Redesigning a minibinder for an acyl carrier protein, swap by swap

The target is the acyl carrier protein from Actinomycetes.

Target sequence: MQHTVLDPVRTRMDEIAAIAADLFCVTTEEIFAAESFVDDTDADSLLAIELLSRLEKRYGVTIPETSLIRIVNLRETYAVVAESAGW

Starting binder sequence: SNSEEEEEYLYEAQEKILGDLVEQFIELAKEDGEEDKIVQRVVDVLRNVDDLEELEEELEEIFEDFDEDEFPEEYTMLRWMIRILRFLRSQ

The predicted pose of the binder on its target:
Amino acid sequence: MQHTVLDPVRTRMDEIAAIAADLFCVTTEEIFAAESFVDDTDADSLLAIELLSRLEKRYGVTIPETSLIRIVNLRETYAVVAESAGW
Amino acid sequence: SNSEEEEEYLYEAQEKILGDLVEQFIELAKEDGEEDKIVQRVVDVLRNVDDLEELEEELEEIFEDFDEDEFPEEYTMLRWMIRILRFLRSQ
Repeated sequence: MQHTVLDPVRTRMDEIAAIAADLFCVTTEEIFAAESFVDDTDADSLLAIELLSRLEKRYGVTIPETSLIRIVNLRETYAVVAESAGW
Repeated sequence: SNSEEEEEYLYEAQEKILGDLVEQFIELAKEDGEEDKIVQRVVDVLRNVDDLEELEEELEEIFEDFDEDEFPEEYTMLRWMIRILRFLRSQ
């Protein structure tokens, strides 16, 4: 039996990583590997805000402004979106 | 529970982000929109208003007339400045 069930978490992380990679001008592999966007890419506060704004539009959610400090890597960014989206 | 310490940390972090956004908005306005009245209204408020309540109220009034299609970066920055100001005032 081959039952390929995409993990919703992985699928959503892939989507978020693609958006971040496009915005930060890096590869999705670099997004997945980054422990800190600031340390491992040229991201800054404006790029984090733009990332969140794109994610709000993509998923139809409103992300609390207090979440900006959590936009430090892919794992934390996913958690922020998931909390607002109810995933 | 460290909820008071968490609130103070969040407050200070949001103040820093707000300051960064204000500085970045003013710099962007010099480069791209220096002759546009609505962008300059925002810059004038950012430079001259020190009270958080007044600042939020003035920015909200300007934001009602702000066109995202014309000034997409400034629109995003202004939107988030207002959201941060609402947070700071709620503390």

No laboratory measurements stand behind this post: the structures and the binding outcomes alike are computed predictions.

The first round makes four swaps in the binder at once: Y9H on helix 1, and R79G, R83A and I84V on helix 4. Binding to the target, given this set, is predicted to drop by a wide margin, so the starting design remains the working design, the one each new round builds on. Before the swaps, Y9 packs against the target's I69, R79 and R83 both form salt bridges with its E56, R83 also hydrogen-bonds to the backbone of I63, and I84 rests on E65. The model can't place the new version reliably, so its contacts are unknown. Losing two positive charges that face an acidic residue may well hurt, but the four swaps can't be separated.

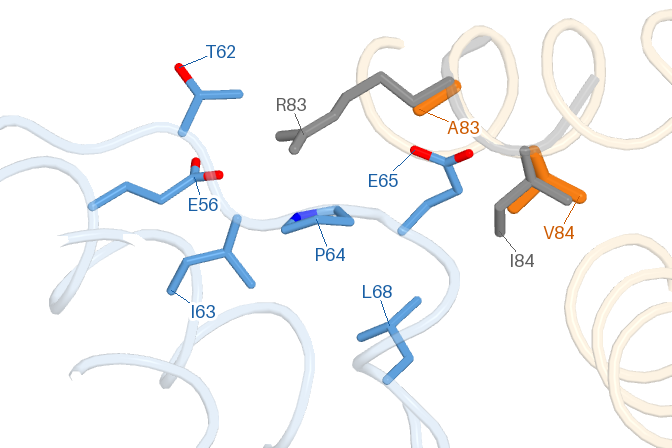
Close-up of R83A and I84V laid onto the earlier design's pose, with the old side chains in gray, the new ones in orange and the target's residues, including E56, I63, E65 and L68, in blue. Each close-up shows one of several predicted models, with close polar atoms joined by dashes; a bond that most other predictions lack is treated as absent in the text.

Next comes a single swap on the binder's helix 4, E73R. It is likely a better binder than the working design, and it is carried forward. E73 has no steady contact with the target, whereas R73 forms a salt bridge with the target's E50. The likely reason is charge: an acidic side chain has nothing to offer an acidic neighbor, and arginine does. Small changes appear on helix 1 too, where A13 now touches I69, L21 touches S45, and Q24 hydrogen-bonds to D44.

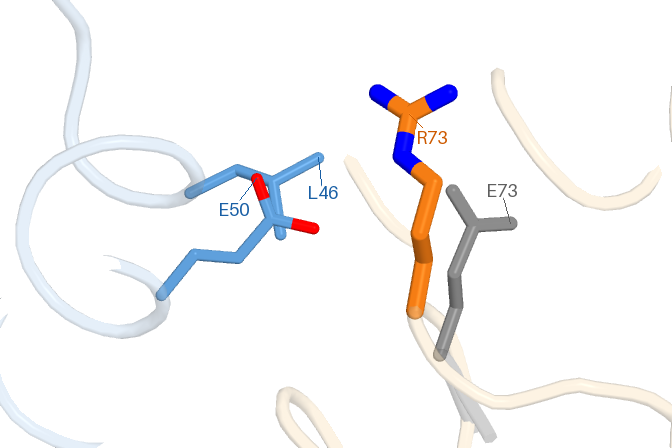
Close-up of E73R beside the target's L46 and E50.

The third round turns to the middle of the binder's helix 1 with Q14R. Compared with the working design, this swap is predicted to produce much looser binding, and it is dropped. The side chain of Q14 hydrogen-bonds to the backbone of the target's E65. With arginine there, the model no longer settles on a trustworthy arrangement, so there are no new contacts to read. Arginine is bigger than glutamine and carries a charge, and this spot may not accommodate both, though the model doesn't show how it fails.

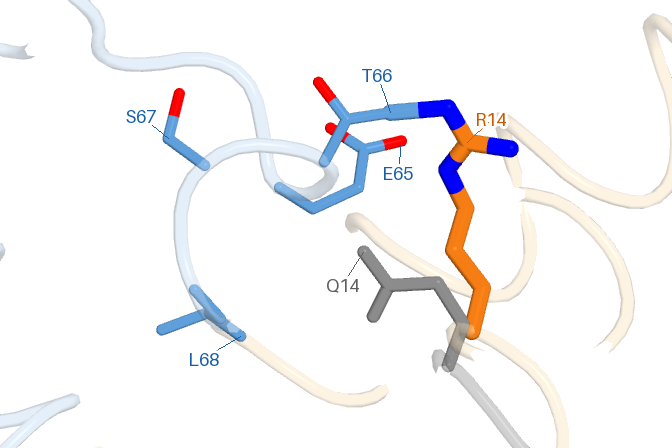
Close-up of Q14R near the target's E65, T66, S67 and L68.

M77K puts a charge on helix 4 of the binder. The likely effect is that binding gets much weaker, and the working design stays as it is. M77 packs against the target's L46 and I49, two greasy residues. K77 gives up both and forms a salt bridge with E50 instead. On helix 1, L21 and Q24 now lean on L46, but A13 loses I69, L21 loses S45, and Q24 loses its hydrogen bond to D44. The new salt bridge seemingly doesn't repay the loss of a greasy side chain from a greasy patch.

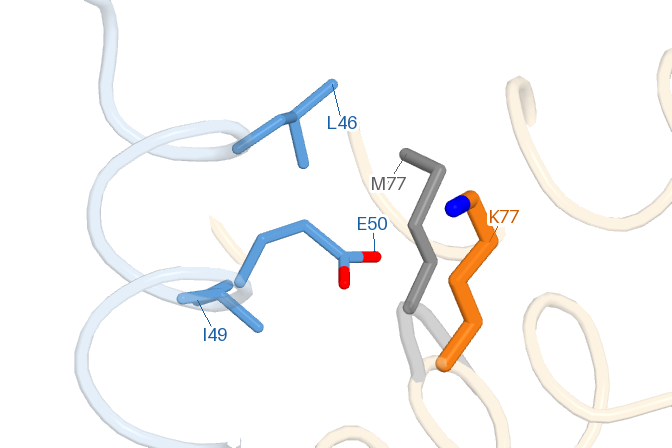
Close-up of M77K beside the target's L46, I49 and E50.

Position 14 on the binder's helix 1 comes up again, this time as Q14L. Seemingly, this variant's affinity for the target is higher than the working design's, and the leucine is kept. The hydrogen bond from Q14 to the backbone of the target's E65 disappears, and L14 packs on T66 and L68 instead. Nearby, L10 reaches T66, and R83 gains both packing and a salt bridge with E65, while A13 lets go of I69. A plausible reading is that a greasy side chain suits the surface around L68 better than a polar one.

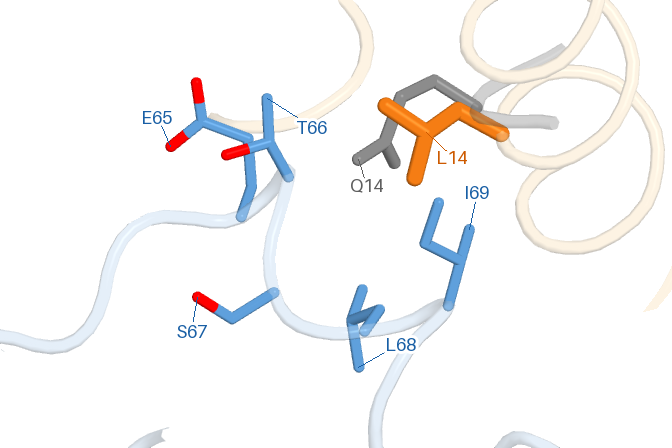
Close-up of Q14L with the target's E65, T66, S67, L68 and I69.

The sixth round combines four swaps in the binder: L10Q and Q24M on helix 1, T76Y and F87L on helix 4. Given this set, predicted binding drops, and none of the four is kept. Q10 holds on to the target's I69 but loses T66. M24 still packs on L46 but gives up hydrogen bonds to D44 and to the backbone of L46. Y76 trades I49 and E50 for S53, and L87 has only a faint touch on E65 and T66, where F87 packed firmly. Contacts made by L14, L21 and M77 also shift. Several anchors thin out together, which probably explains the drop, but no single swap can be blamed.

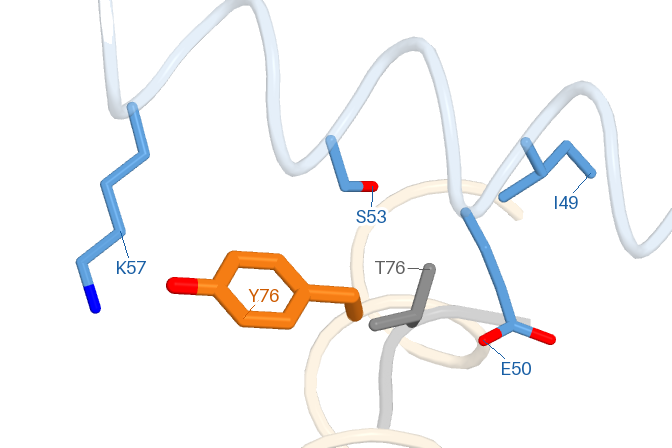
Close-up of T76Y near the target's I49, E50, S53 and K57.

L10Q now gets a round to itself. Alone on the binder's helix 1, it is likely on par with the working design, which stays unchanged. L10 packs on the target's T66 and I69, and Q10 keeps only T66. Glutamine is about as long as leucine but polar, so this position seems to tolerate either character. It also suggests that L10Q by itself does not account for the previous round's drop.

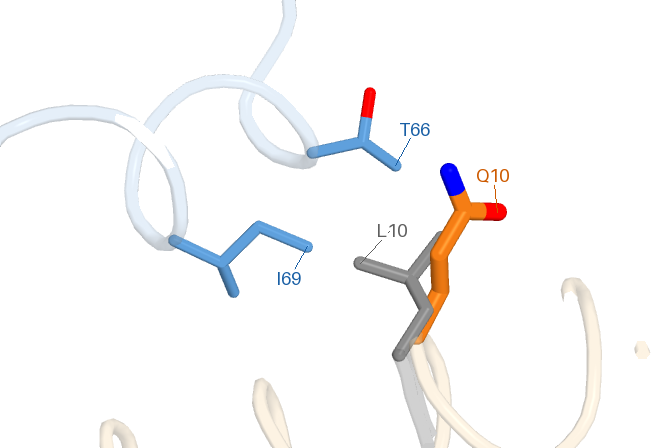
Close-up of L10Q beside the target's T66 and I69.

E7R reverses a charge near the start of the binder's helix 1. Compared with the working design, it is predicted to produce equivalent binding, and it is not carried forward. Neither E7 nor R7 has a steady contact with the target. With nothing in reach, the change of charge appears to have little to act on.

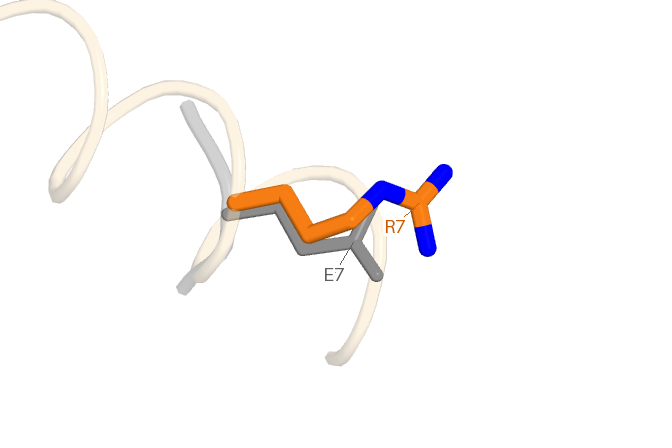
Close-up of E7R, where no target residue is close enough to be drawn.

L21F swaps one greasy side chain for a larger one on the binder's helix 1. The likely effect is that binding gets weaker, and L21 stays. The direct contacts look unchanged, since both leucine and phenylalanine pack on the target's S45 and I49. The differences lie around it: Y9 loses I69, D20 loses a hydrogen bond to S45, and Q24 loses its hydrogen bond to D44. Perhaps the bulkier ring nudges helix 1 out of its best fit.

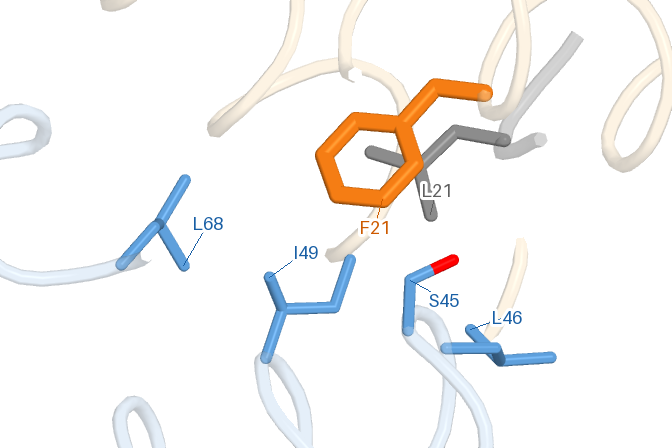
Close-up of L21F with the target's S45, L46, I49 and L68.

W80V replaces the largest side chain on the binder's helix 4 with a small one. Seemingly, this variant's affinity for the target is far lower than the working design's, and W80 is retained. The tryptophan packs on the target's I49, L52, E65 and L68 and hydrogen-bonds to S53. Valine keeps only I49. On helix 1, L14 also loses T66 and L68, and L21 loses S45. Valine is greasy too, so the likely problem is size: it is too small to cover what tryptophan covers, and it has no group to bond with S53.

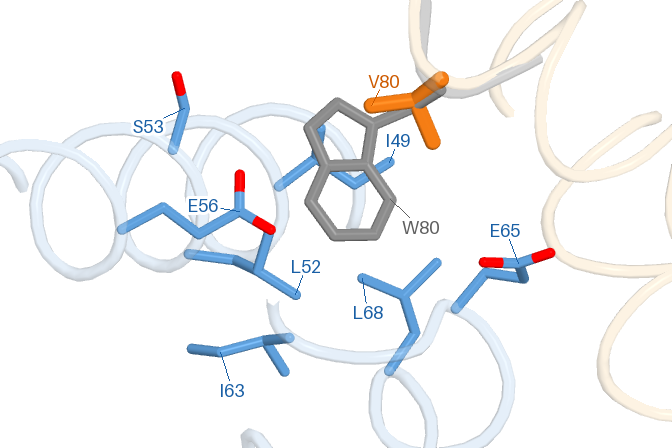
Close-up of W80V near the target's I49, L52, S53, E56, I63, E65 and L68.

V39I is a gentle change on the binder's helix 2. Given this swap, binding is predicted to stay level, and the working design is left alone. Neither V39 nor I39 steadily touches the target. The two side chains differ by a single carbon, so a flat result away from the interface is unsurprising.

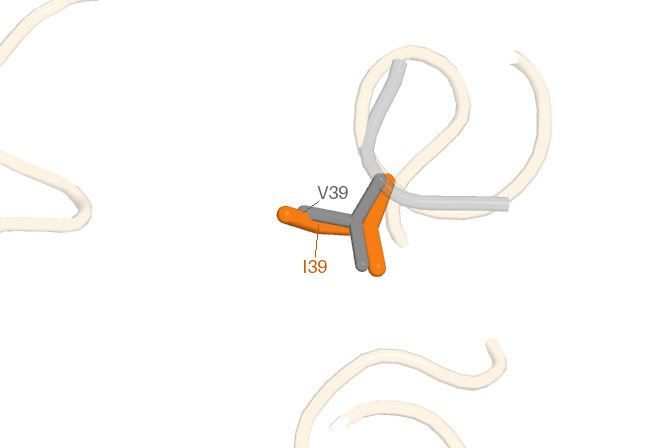
Close-up of V39I, with no target residue close enough to be drawn.

Another set of four brings L10Q and Q24K on the binder's helix 1 together with M77I and F87W on helix 4. This combination is likely a better binder than the working design, and all four swaps are carried forward. Q10 packs on the target's T66 and I69, as L10 did. K24 keeps its packing on L46 but loses the hydrogen bonds Q24 made to D44 and to the backbone of L46. I77 covers L46 and I49 just as M77 did, and W87 packs on T66 but no longer on E65. On paper that is no richer a set of contacts, so they don't explain the gain. L10Q alone came out level, so the improvement probably comes from the other three or from the combination.

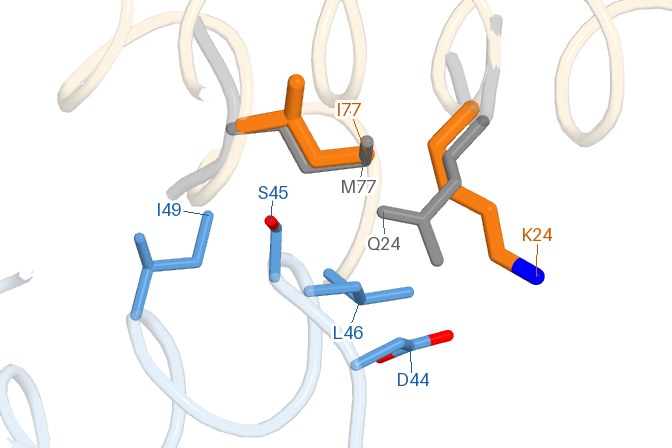
Close-up of Q24K and M77I beside the target's D44, S45, L46 and I49.

E8R flips another charge near the start of the binder's helix 1. Compared with the new working design, it is predicted to produce equivalent binding, and it is set aside. Like its neighbor at position 7, this residue has no steady contact with the target either before or after the swap, which probably explains the flat result.

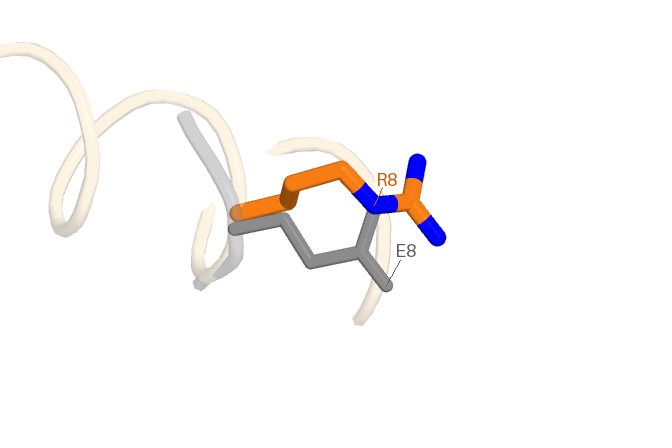
Close-up of E8R, with no target residue close enough to be drawn.

The next set covers L28M, E31R and D32E on the binder's helix 1 and E70K in a loop. The likely effect is that binding gets neither stronger nor weaker, and the working design doesn't change. Position 28 only grazes the target's L46, as leucine or as methionine. The other three have no steady contact with the target in either version. Swaps at the margin of the interface seem to have little leverage here, though opposing small effects could be hidden in the set.

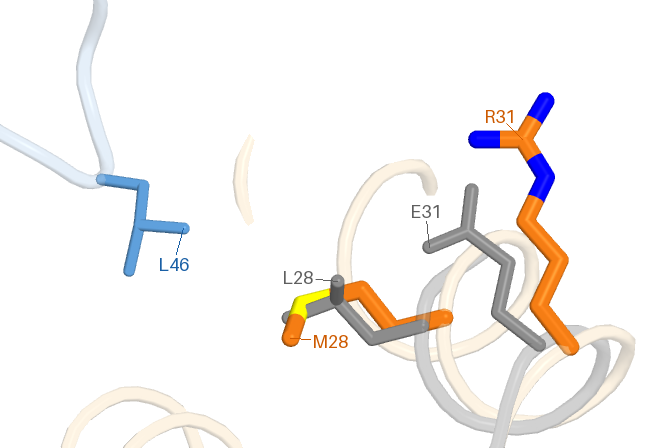
Close-up of L28M and E31R, with the target's L46.

T76S trims a single methyl group from the binder's helix 4. Seemingly, this variant's affinity for the target is lower than the working design's, so T76 stays. Threonine packs on the target's I49 and E50, while serine has just a slight touch on I49. The salt bridge between R73 and E50 is lost as well. That methyl group probably matters for filling the space beside I49.

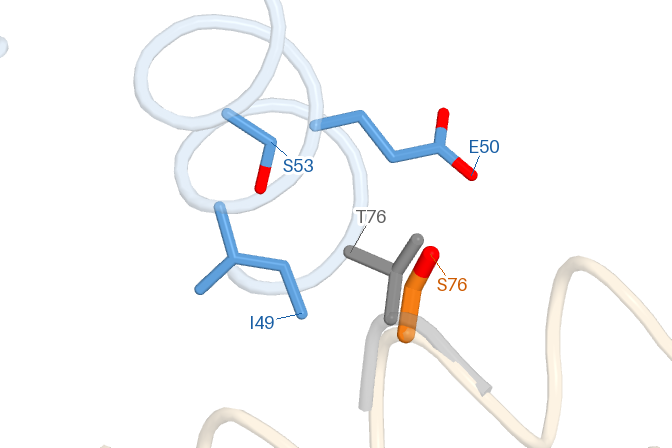
Close-up of T76S near the target's I49, E50 and S53.

L14K tests a positive charge in place of the leucine on the binder's helix 1. Given this swap, predicted binding drops steeply, and L14 is kept. The leucine packs on the target's E65, T66 and L68, whereas K14 keeps only E65, with no salt bridge to it in the model. R73 also stops packing on L46. As with arginine here earlier, a long charged side chain seems a poor match for this spot.

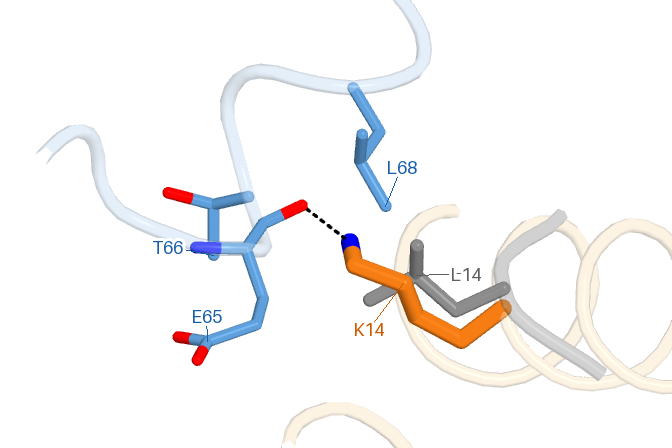
Close-up of L14K beside the target's E65, T66 and L68.

L14K returns in company, with R79H, I84K and W87L on the binder's helix 4. The set is likely a far poorer binder than the working design, and nothing from it is kept. Beforehand, L14 packs on the target's E65, T66 and L68, R79 forms a salt bridge with E56, I84 packs on E65 and L68, and W87 packs on T66. The model offers no reliable arrangement afterward. L14K alone was already predicted to be very costly, so it may account for much of the fall, and the other three can't be judged from this.

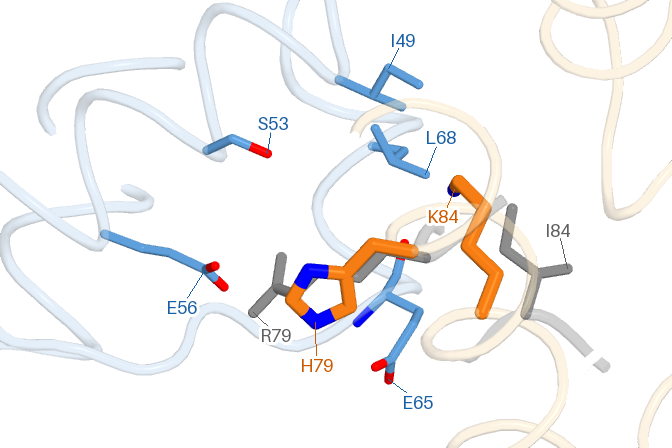
Close-up of R79H and I84K laid onto the earlier design's pose, with the target's I49, S53, E56, E65 and L68.

That leaves the design from the L10Q, Q24K, M77I and F87W round as the overall best. Together with E73R and Q14L, it is predicted to bind far better than the starting design.

Final binder sequence: SNSEEEEEYQYEALEKILGDLVEKFIELAKEDGEEDKIVQRVVDVLRNVDDLEELEEELEEIFEDFDEDEFPREYTILRWMIRILRWLRSQ

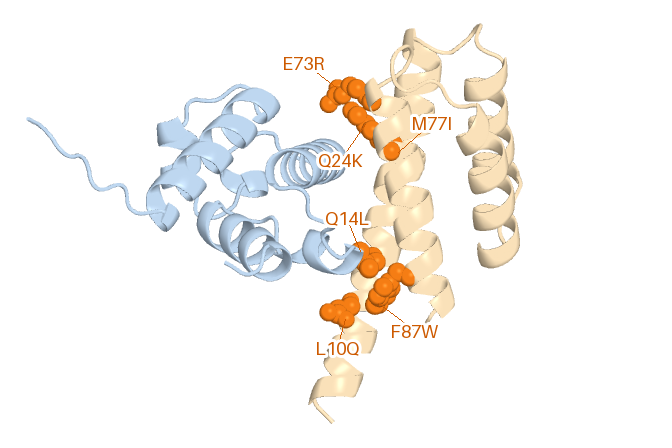
The whole final complex, with the target in pale blue, the binder in pale orange, and the side chains that differ from the start shown as orange spheres.

What do the predictions favor against this target? Two binder helices, 1 and 4, carry the interface, and their core is greasy. Position 14 wants a leucine over L68 and T66; glutamine is weaker there, and arginine and lysine are far worse. Position 80 wants the full breadth of tryptophan. Position 21 favors leucine over the bulkier phenylalanine, and position 76 favors threonine over serine. Position 77 needs a greasy side chain against L46 and I49: lysine fails, while methionine and isoleucine both serve.

Around that core, the target is acidic, and positive charge helps where it meets an acid. R73 facing E50 is the clearest case. R79 and R83, which pair with E56, and with E65 too in the case of R83, look worth keeping, although they were only ever changed alongside other residues. The same doubt covers lysine at 24 and tryptophan at 87, which arrived together in a favorable set. Position 10 accepts leucine or glutamine.

What to avoid is placing a charge where the target offers a greasy surface, even if a salt bridge beckons nearby, and shrinking a side chain that fills space. Swaps at positions that don't touch the target, such as 7, 8 and 39, are predicted to change little.